# Reshaping a minibinder against a Streptomyces acyltransferase

The binder covers a mostly helical surface of a Streptomyces acyltransferase, where leucine, alanine and valine side chains lie among polar and charged groups. All structures and binding outcomes described here are computed rather than measured.

Target sequence: MPSTEAPLRLTVAALMHLTGERQADLAAGLGLNQTQISRKQAGTTAWSLSDVDRLSAHYGIPVGDLLVGVKGAPGVVSCCPRRRFFLERDHER

Starting binder sequence: PLSRAEERRILRREYRAPFRRFLYLLLERLPPGSRRYRRVERIANGGEYERSMDRFVDIVMKYQ

Structure prediction before any mutation:
Amino acid sequence: MPSTEAPLRLTVAALMHLTGERQADLAAGLGLNQTQISRKQAGTTAWSLSDVDRLSAHYGIPVGDLLVGVKGAPGVVSCCPRRRFFLERDHER
Amino acid sequence: PLSRAEERRILRREYRAPFRRFLYLLLERLPPGSRRYRRVERIANGGEYERSMDRFVDIVMKYQ
Repeated sequence: MPSTEAPLRLTVAALMHLTGERQADLAAGLGLNQTQISRKQAGTTAWSLSDVDRLSAHYGIPVGDLLVGVKGAPGVVSCCPRRRFFLERDHER
Repeated sequence: PLSRAEERRILRREYRAPFRRFLYLLLERLPPGSRRYRRVERIANGGEYERSMDRFVDIVMKYQ
């Protein structure tokens, strides 16, 4: 059974991409160093539960939504769709 | 078995809604005016949307 870590590595990579963060930036936000981030993203070292709490605080995303991840995004994204992109909403509806 | 191009096209379609939802979630949760917020906002407002979506799919393919 795949662990929750594979979805989490994807989620972290996606979040860094969307926010424009490099590994050093994320490391600073989590109280870690870049080498630790690199190893966690490579799968050599696990993302611990305390790391997930720090990720949650860093991005403002609840732990449950982080663990569900990108593939399960309906729980992460759909729970609060109140913020609208005015172009898409105003023109389509 | 799918070609890489076909796989990418399917994933781009499949992950478009999750991509948009992630953008919305970050805009809701990040401090307005922060560097991270402004980056997400630029993507969401369309200037870099398709390039960012392409990169997002690359990430999905890498971590599957």

The binder has 64 residues and three helices. Helix 1 lies across target Leu15, Leu18 and Val70, helix 2 meets target Thr19 and its neighbours, and helix 3 runs along target Ala13, Ala14 and His17. Every substitution is made in the binder, and each design is compared with the baseline, meaning the best design so far.

## p.Phe19Asp and p.Arg21Ala

The p.Phe19Asp and p.Arg21Ala variant is predicted to bind far less tightly than the baseline. In helix 1, Phe19 rests against target Leu18, while Arg21 only grazes target Val77. The variant cannot be placed reliably on the target, so its contacts are unknown. A carboxylate beside a leucine is a plausible penalty, but the two substitutions cannot be separated. Neither is kept.

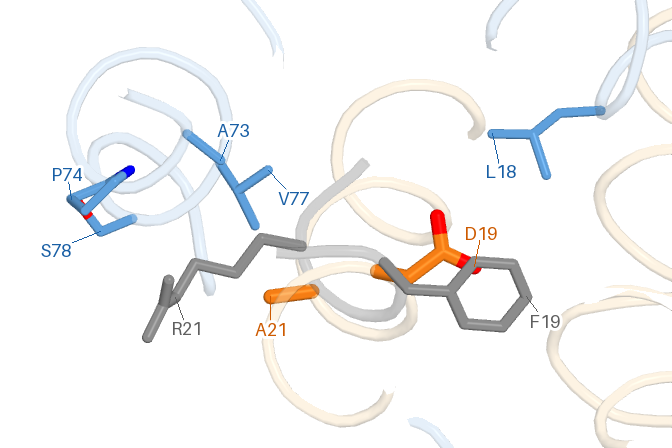
The p.Phe19Asp and p.Arg21Ala variant is laid onto the earlier pose near target Leu18 and Val77, with old side chains gray, new ones orange and target residues blue. Each close-up shows one of several predicted models, with close polar atoms joined by dashes; only those that persist from model to model count as bonds in the text.

## p.Glu14Ile and p.Val40Glu

Placed together in the baseline, p.Glu14Ile and p.Val40Glu shift predicted binding very unfavorably. Ile14 in helix 1 gives up the salt bridge from Glu14 to target Lys71. In helix 2, Val40 sits against target Thr19, whereas Glu40 only brushes Leu18 and Thr19, and the binder moves. Losing a charge pair or adding an unpaired charge could each be costly. Both substitutions are dropped.

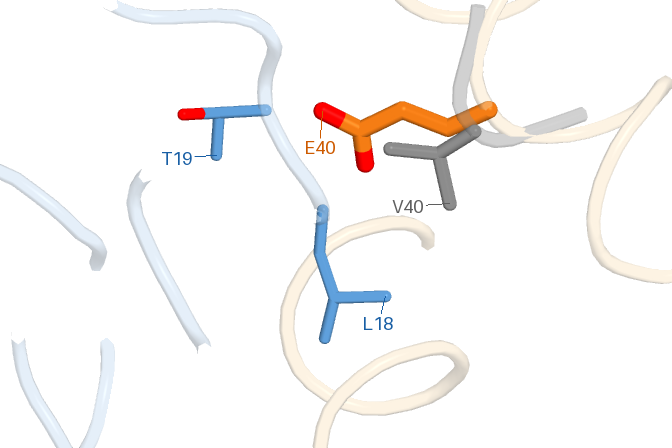
The p.Val40Glu site appears beside target Leu18 and Thr19, with the old binder laid onto the new pose.

## p.Ile59Glu

Variant p.Ile59Glu is modelled as a compromised binder. Ile59 in helix 3 lies against target Ala13 and His17, but Glu59 makes only glancing contact with target Leu10 and Ala13. The binder repositions, and its Val40 leaves target Thr19. This patch appears to suit a hydrocarbon better than a carboxylate, which prefers to stay hydrated. Ile59 stays.

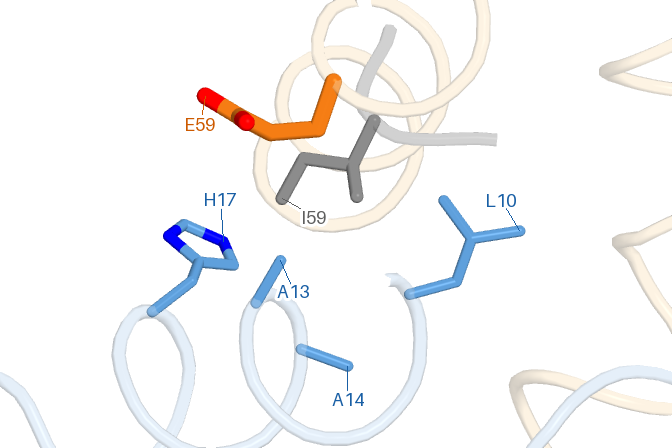
The p.Ile59Glu site is shown with target Leu10, Ala13, Ala14 and His17.

## p.Glu14Gln and p.Arg36Leu

In the p.Glu14Gln and p.Arg36Leu variant, the predicted interaction is weakened. Neutral Gln14 loses the salt bridge to target Lys71. Arg36 in helix 2 touches target Thr19, Glu21 and His58, and hydrogen-bonds to both the backbone and side chain of His58. Leu36 retains only Thr19, in an altered pose. Leucine lacks arginine's reach and hydrogen-bond donors, although the loss at position 14 may also matter. The baseline stands.

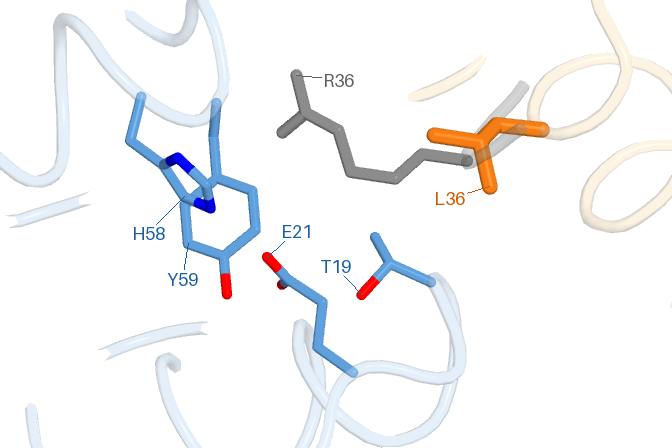
The p.Arg36Leu site is shown with target Thr19, Glu21, His58 and Tyr59.

## p.Phe56Ile

Taken alone, p.Phe56Ile is expected to make the binder hold the target less tightly. Phe56 in helix 3 spans target Ala14 and Val70, while Ile56 meets Ala14 and His17. Target His17 also loses its contact with binder Ile59 and its hydrogen bond with the backbone of binder Ser52. Hydrophobicity alone seems insufficient here, perhaps because the ring's reach is needed. Phe56 is retained.

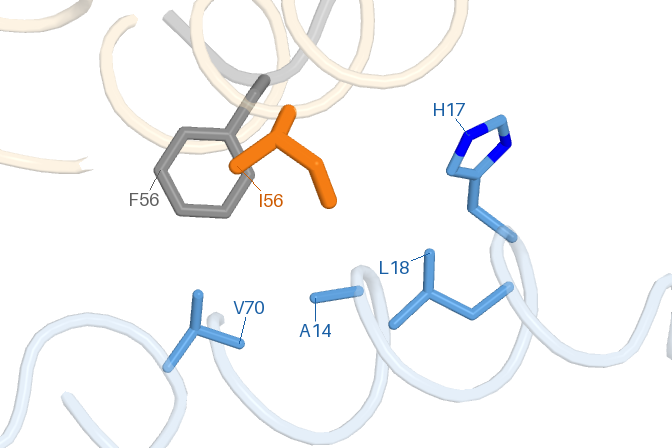
The p.Phe56Ile site appears among target Ala14, His17, Leu18 and Val70.

## p.Val40His

When placed in the baseline, p.Val40His shifts predicted binding sharply for the worse. His40 keeps the contact with target Thr19 and adds a hydrogen bond to the backbone of target Leu18. However, the binder moves, and its Arg36 no longer lies against target Thr19 and Glu21. The larger ring probably disturbs the fit more than a new hydrogen bond can repay, and it is not kept.

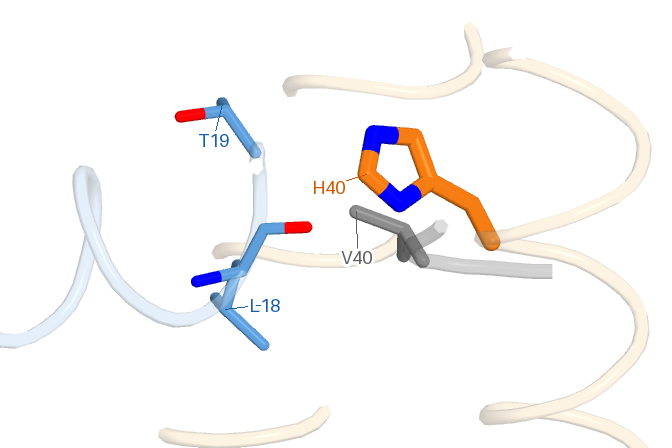
The p.Val40His site is shown beside target Leu18 and Thr19.

## p.Tyr24Arg

Variant p.Tyr24Arg is predicted to be an improved binder. Neither side chain at this helix 1 position has a lasting contact with the target. Elsewhere, binder Arg21 gains a salt bridge to target Asp65, while binder Arg36 loses its packing against target His58. The benefit may be indirect, perhaps electrostatic, but the contacts do not settle it. This design becomes the baseline.

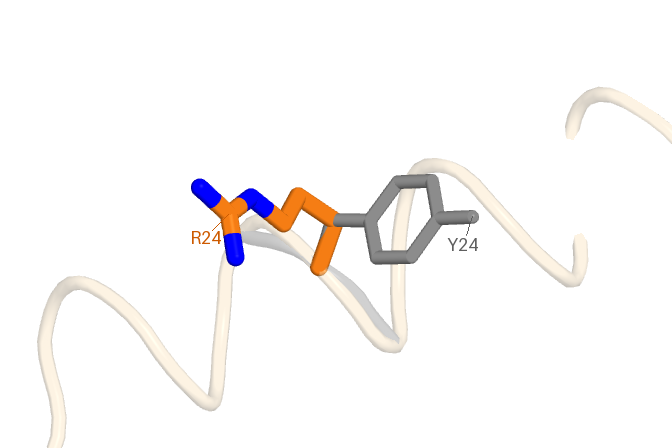
The p.Tyr24Arg site is shown with the old binder laid onto the new pose and no target residue close enough to draw.

## p.Tyr15His

In the p.Tyr15His variant, the predicted interaction is essentially preserved. Tyr15 in helix 1 touches target Val70 and Lys71, and the smaller His15 ring keeps Val70, which may be enough. Binder Phe22 loses target Leu15, and the bridge from binder Arg21 to target Asp65 disappears. That cautions against crediting the bridge alone for the preceding gain. With no clear advantage to histidine, Tyr15 stays.

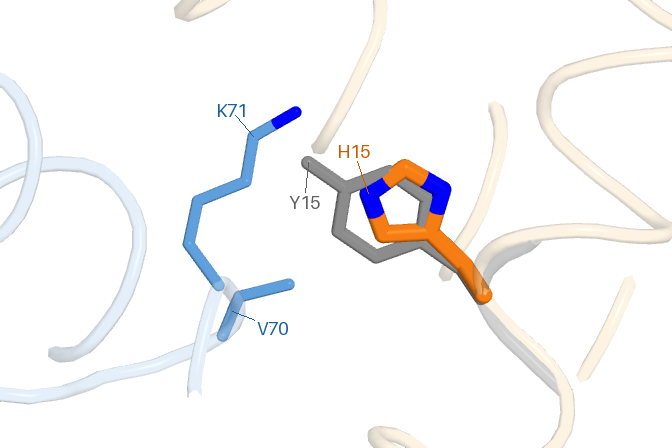
The p.Tyr15His site appears near target Val70 and Lys71, with the old binder laid onto the new pose.

## p.Phe22Leu and p.Glu28Arg

Taken together, p.Phe22Leu and p.Glu28Arg are expected to give tighter binding than the baseline. Both lie in helix 1. Phe22 reaches target Thr11, Leu15, Leu18, Gly69 and Val70, whereas Leu22 meets only Leu18. Position 28 has no stable target contact before or after.

The contacts therefore do not explain the gain. Leucine may fit more easily, or the charge reversal may help at a distance, but neither is tested alone. Both are carried forward.

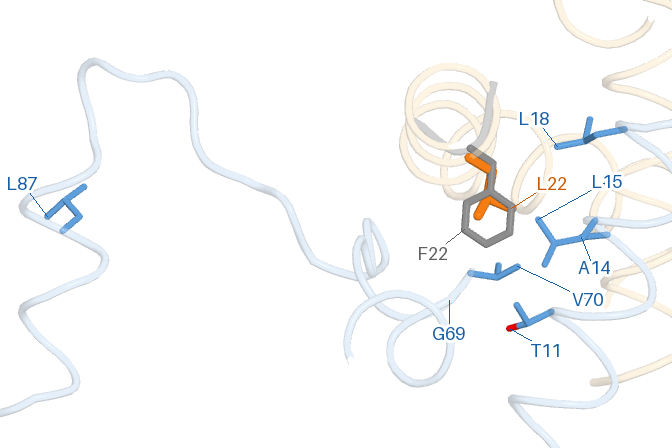
The p.Phe22Leu site is shown with target residues including Thr11, Leu15, Leu18 and Val70.

## p.Leu30Phe

Placed in the baseline, p.Leu30Phe leaves predicted binding about where it was. In the loop after helix 1, Leu30 touches target Tyr59, while Phe30 meets target Thr19 instead. Binder Leu26 and Arg36 both lose Thr19, but Leu26 gains target Ile61 and Arg36 forms a salt bridge with target Glu21. These exchanges seem to balance, and Leu30 remains.

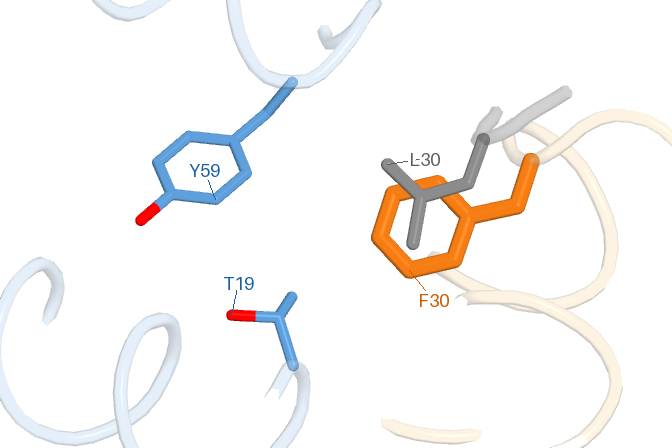
The p.Leu30Phe site is shown with target Thr19 and Tyr59.

## p.Ala17Tyr and p.Ile59Tyr

The variant carrying p.Ala17Tyr and p.Ile59Tyr is modelled as a severely compromised binder. In helix 1, Tyr17 reaches target Pro74, where Ala17 has no regular partner. Binder Tyr59 keeps the isoleucine's contacts with target Ala13 and His17. However, binder Ser52 loses its hydrogen bonds to target His17, and binder Leu22 trades target Leu18 for Leu15. Extra bulk at position 59 may disturb helix 3, though either substitution could be responsible. Both are dropped.

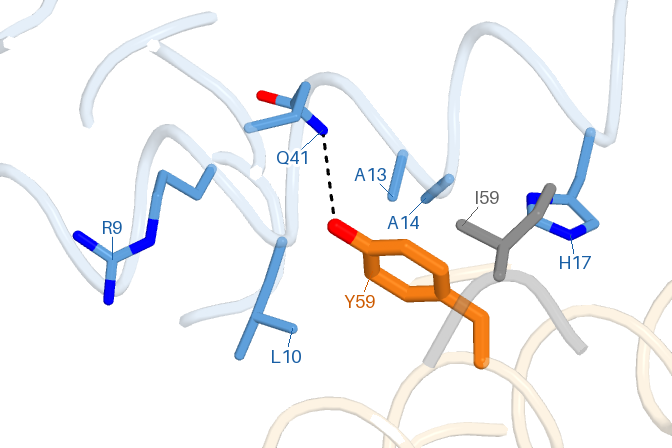
The p.Ile59Tyr site appears with target residues including Leu10, Ala13, Ala14 and His17.

## p.Val40Tyr

In the p.Val40Tyr variant, the computed interaction is weakened. Tyr40 adds target Leu18 to the valine's contact with Thr19. Yet the binder is displaced, its Arg36 loses packing against target Thr19 and Glu21, and its Arg29 leaves target Pro62. As with glutamate and histidine, a larger, more polar side chain seems hard to accommodate. Val40 stays.

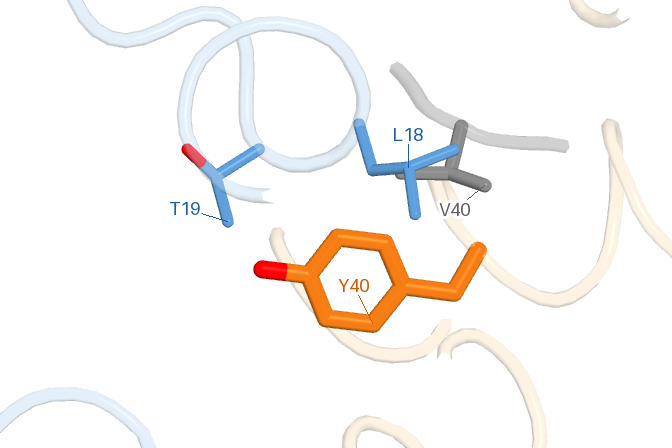
The p.Val40Tyr site is shown beside target Leu18 and Thr19.

## p.Arg29Gly

Taken alone, p.Arg29Gly is predicted to give tighter binding than the baseline. Arg29, at the end of helix 1, lies against target Gly60 and Pro62, while Gly29 only skims target Tyr59 and Gly60. Other binder residues gain contacts: Leu25 with target Asp65, Leu26 with target Ile61, and Arg39 through a hydrogen bond to the backbone of target His17. Removing a long side chain may let the neighbouring surface settle closer. The substitution joins the baseline.

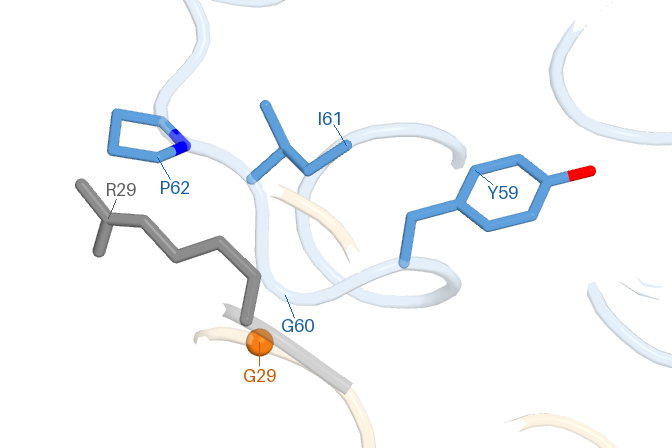
The p.Arg29Gly site is shown with target Tyr59, Gly60, Ile61 and Pro62.

## p.Leu2Ala

When placed in the baseline, p.Leu2Ala leaves predicted binding roughly unchanged. Neither Leu2 nor Ala2, in the N-terminal loop, engages the target consistently. The pose changes, but the leucine appears to contribute little. The baseline is left as it is.

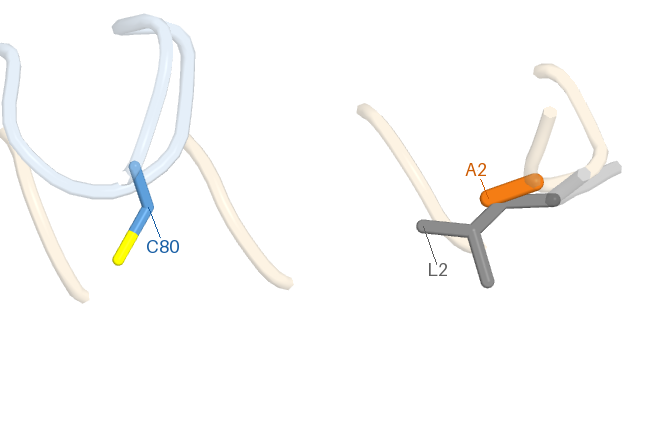
The p.Leu2Ala site is shown with target Cys80.

## p.Leu2Asp

Variant p.Leu2Asp is modelled as a binder about equivalent to the baseline. Asp2, like Leu2, has no persistent target partner, and the pose again moves. Tolerance of both a small and a charged residue suggests that this position lies outside the working interface. Leu2 is retained.

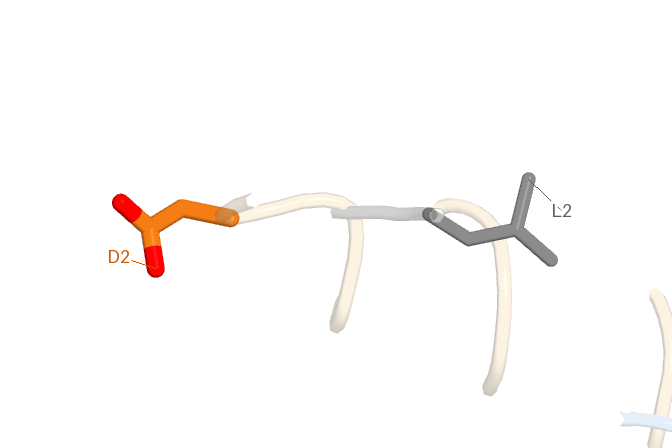
The p.Leu2Asp site appears with the old binder laid onto the new pose and no target residue near enough to draw.

## p.Val40His in the updated baseline

In this p.Val40His variant, the predicted interaction is greatly weakened. His40 again keeps target Thr19 and hydrogen-bonds to the backbone of target Leu18. The binder shifts, its Arg36 loses packing against target Thr19 and Glu21, and its Leu30 leaves target Tyr59. The same penalty in a different background points to a local problem of fit. The substitution is discarded.

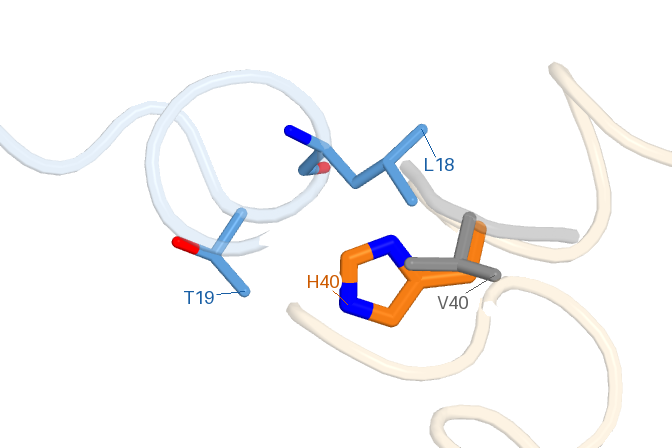
The p.Val40His site is shown near target Leu18 and Thr19, with the old binder laid onto the new pose.

## p.Phe56Asp

Taken alone, p.Phe56Asp is expected to give far weaker binding than the baseline. Asp56 gives up the ring's contacts with target Ala14 and Val70 and scarcely reaches target His17 and Leu18. Binder Phe19 picks up Ala14 and Val70, but hydrogen bonds are lost between the binder's Ser52 backbone and target His17, and between binder Tyr63 and target Gln41. Aspartate is both short and charged, which may explain why its penalty exceeds isoleucine's. Phe56 stays.

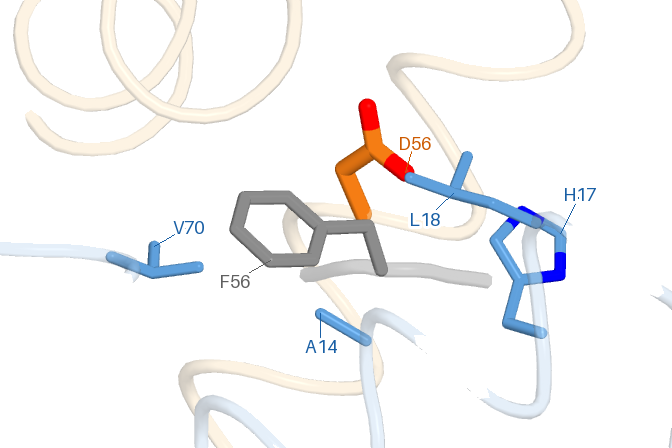
The p.Phe56Asp site appears among target Ala14, His17, Leu18 and Val70.

## The resulting design

The best design overall carries p.Phe22Leu, p.Tyr24Arg, p.Glu28Arg and p.Arg29Gly. It is predicted to bind far better than the start, and its interface is modelled with confidence.

Final binder sequence: PLSRAEERRILRREYRAPFRRLLRLLLRGLPPGSRRYRRVERIANGGEYERSMDRFVDIVMKYQ

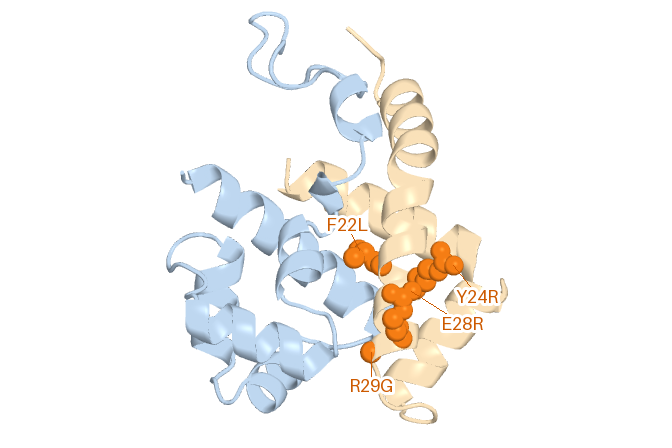
The whole final complex shows the target in pale blue, the binder in pale orange and the side chains that differ from the start as orange spheres.

## What this target wants from a binder

The predictions favor a nonpolar centre. Binder Phe19, Leu22, Leu23, Leu26 and Ile43 surround target Leu18, although none is varied alone. The clearest preferences are for a large aromatic ring at binder position 56, spanning target Ala14 and Val70, a medium aliphatic side chain at 59, against target Ala13 and His17, and a compact valine at 40, against target Thr19.

The favored models also keep polar contacts around that centre. Binder Arg36 bonds to target His58, binder Ser52 to target His17, binder Tyr63 to target Gln41, and binder Arg39 to the target backbone at His17 and Leu18. Along helix 1, the predictions favor arginine at 24, glycine at 29, and Leu22 paired with Arg28. Binder positions 2, 15 and 30 tolerate the alternatives tried.

The predictions argue against acidic side chains on the binder's nonpolar face, a smaller residue at 56 and bulky rings at 40. An added contact is no guarantee of better predicted binding, so judge each substitution by what happens across the whole interface.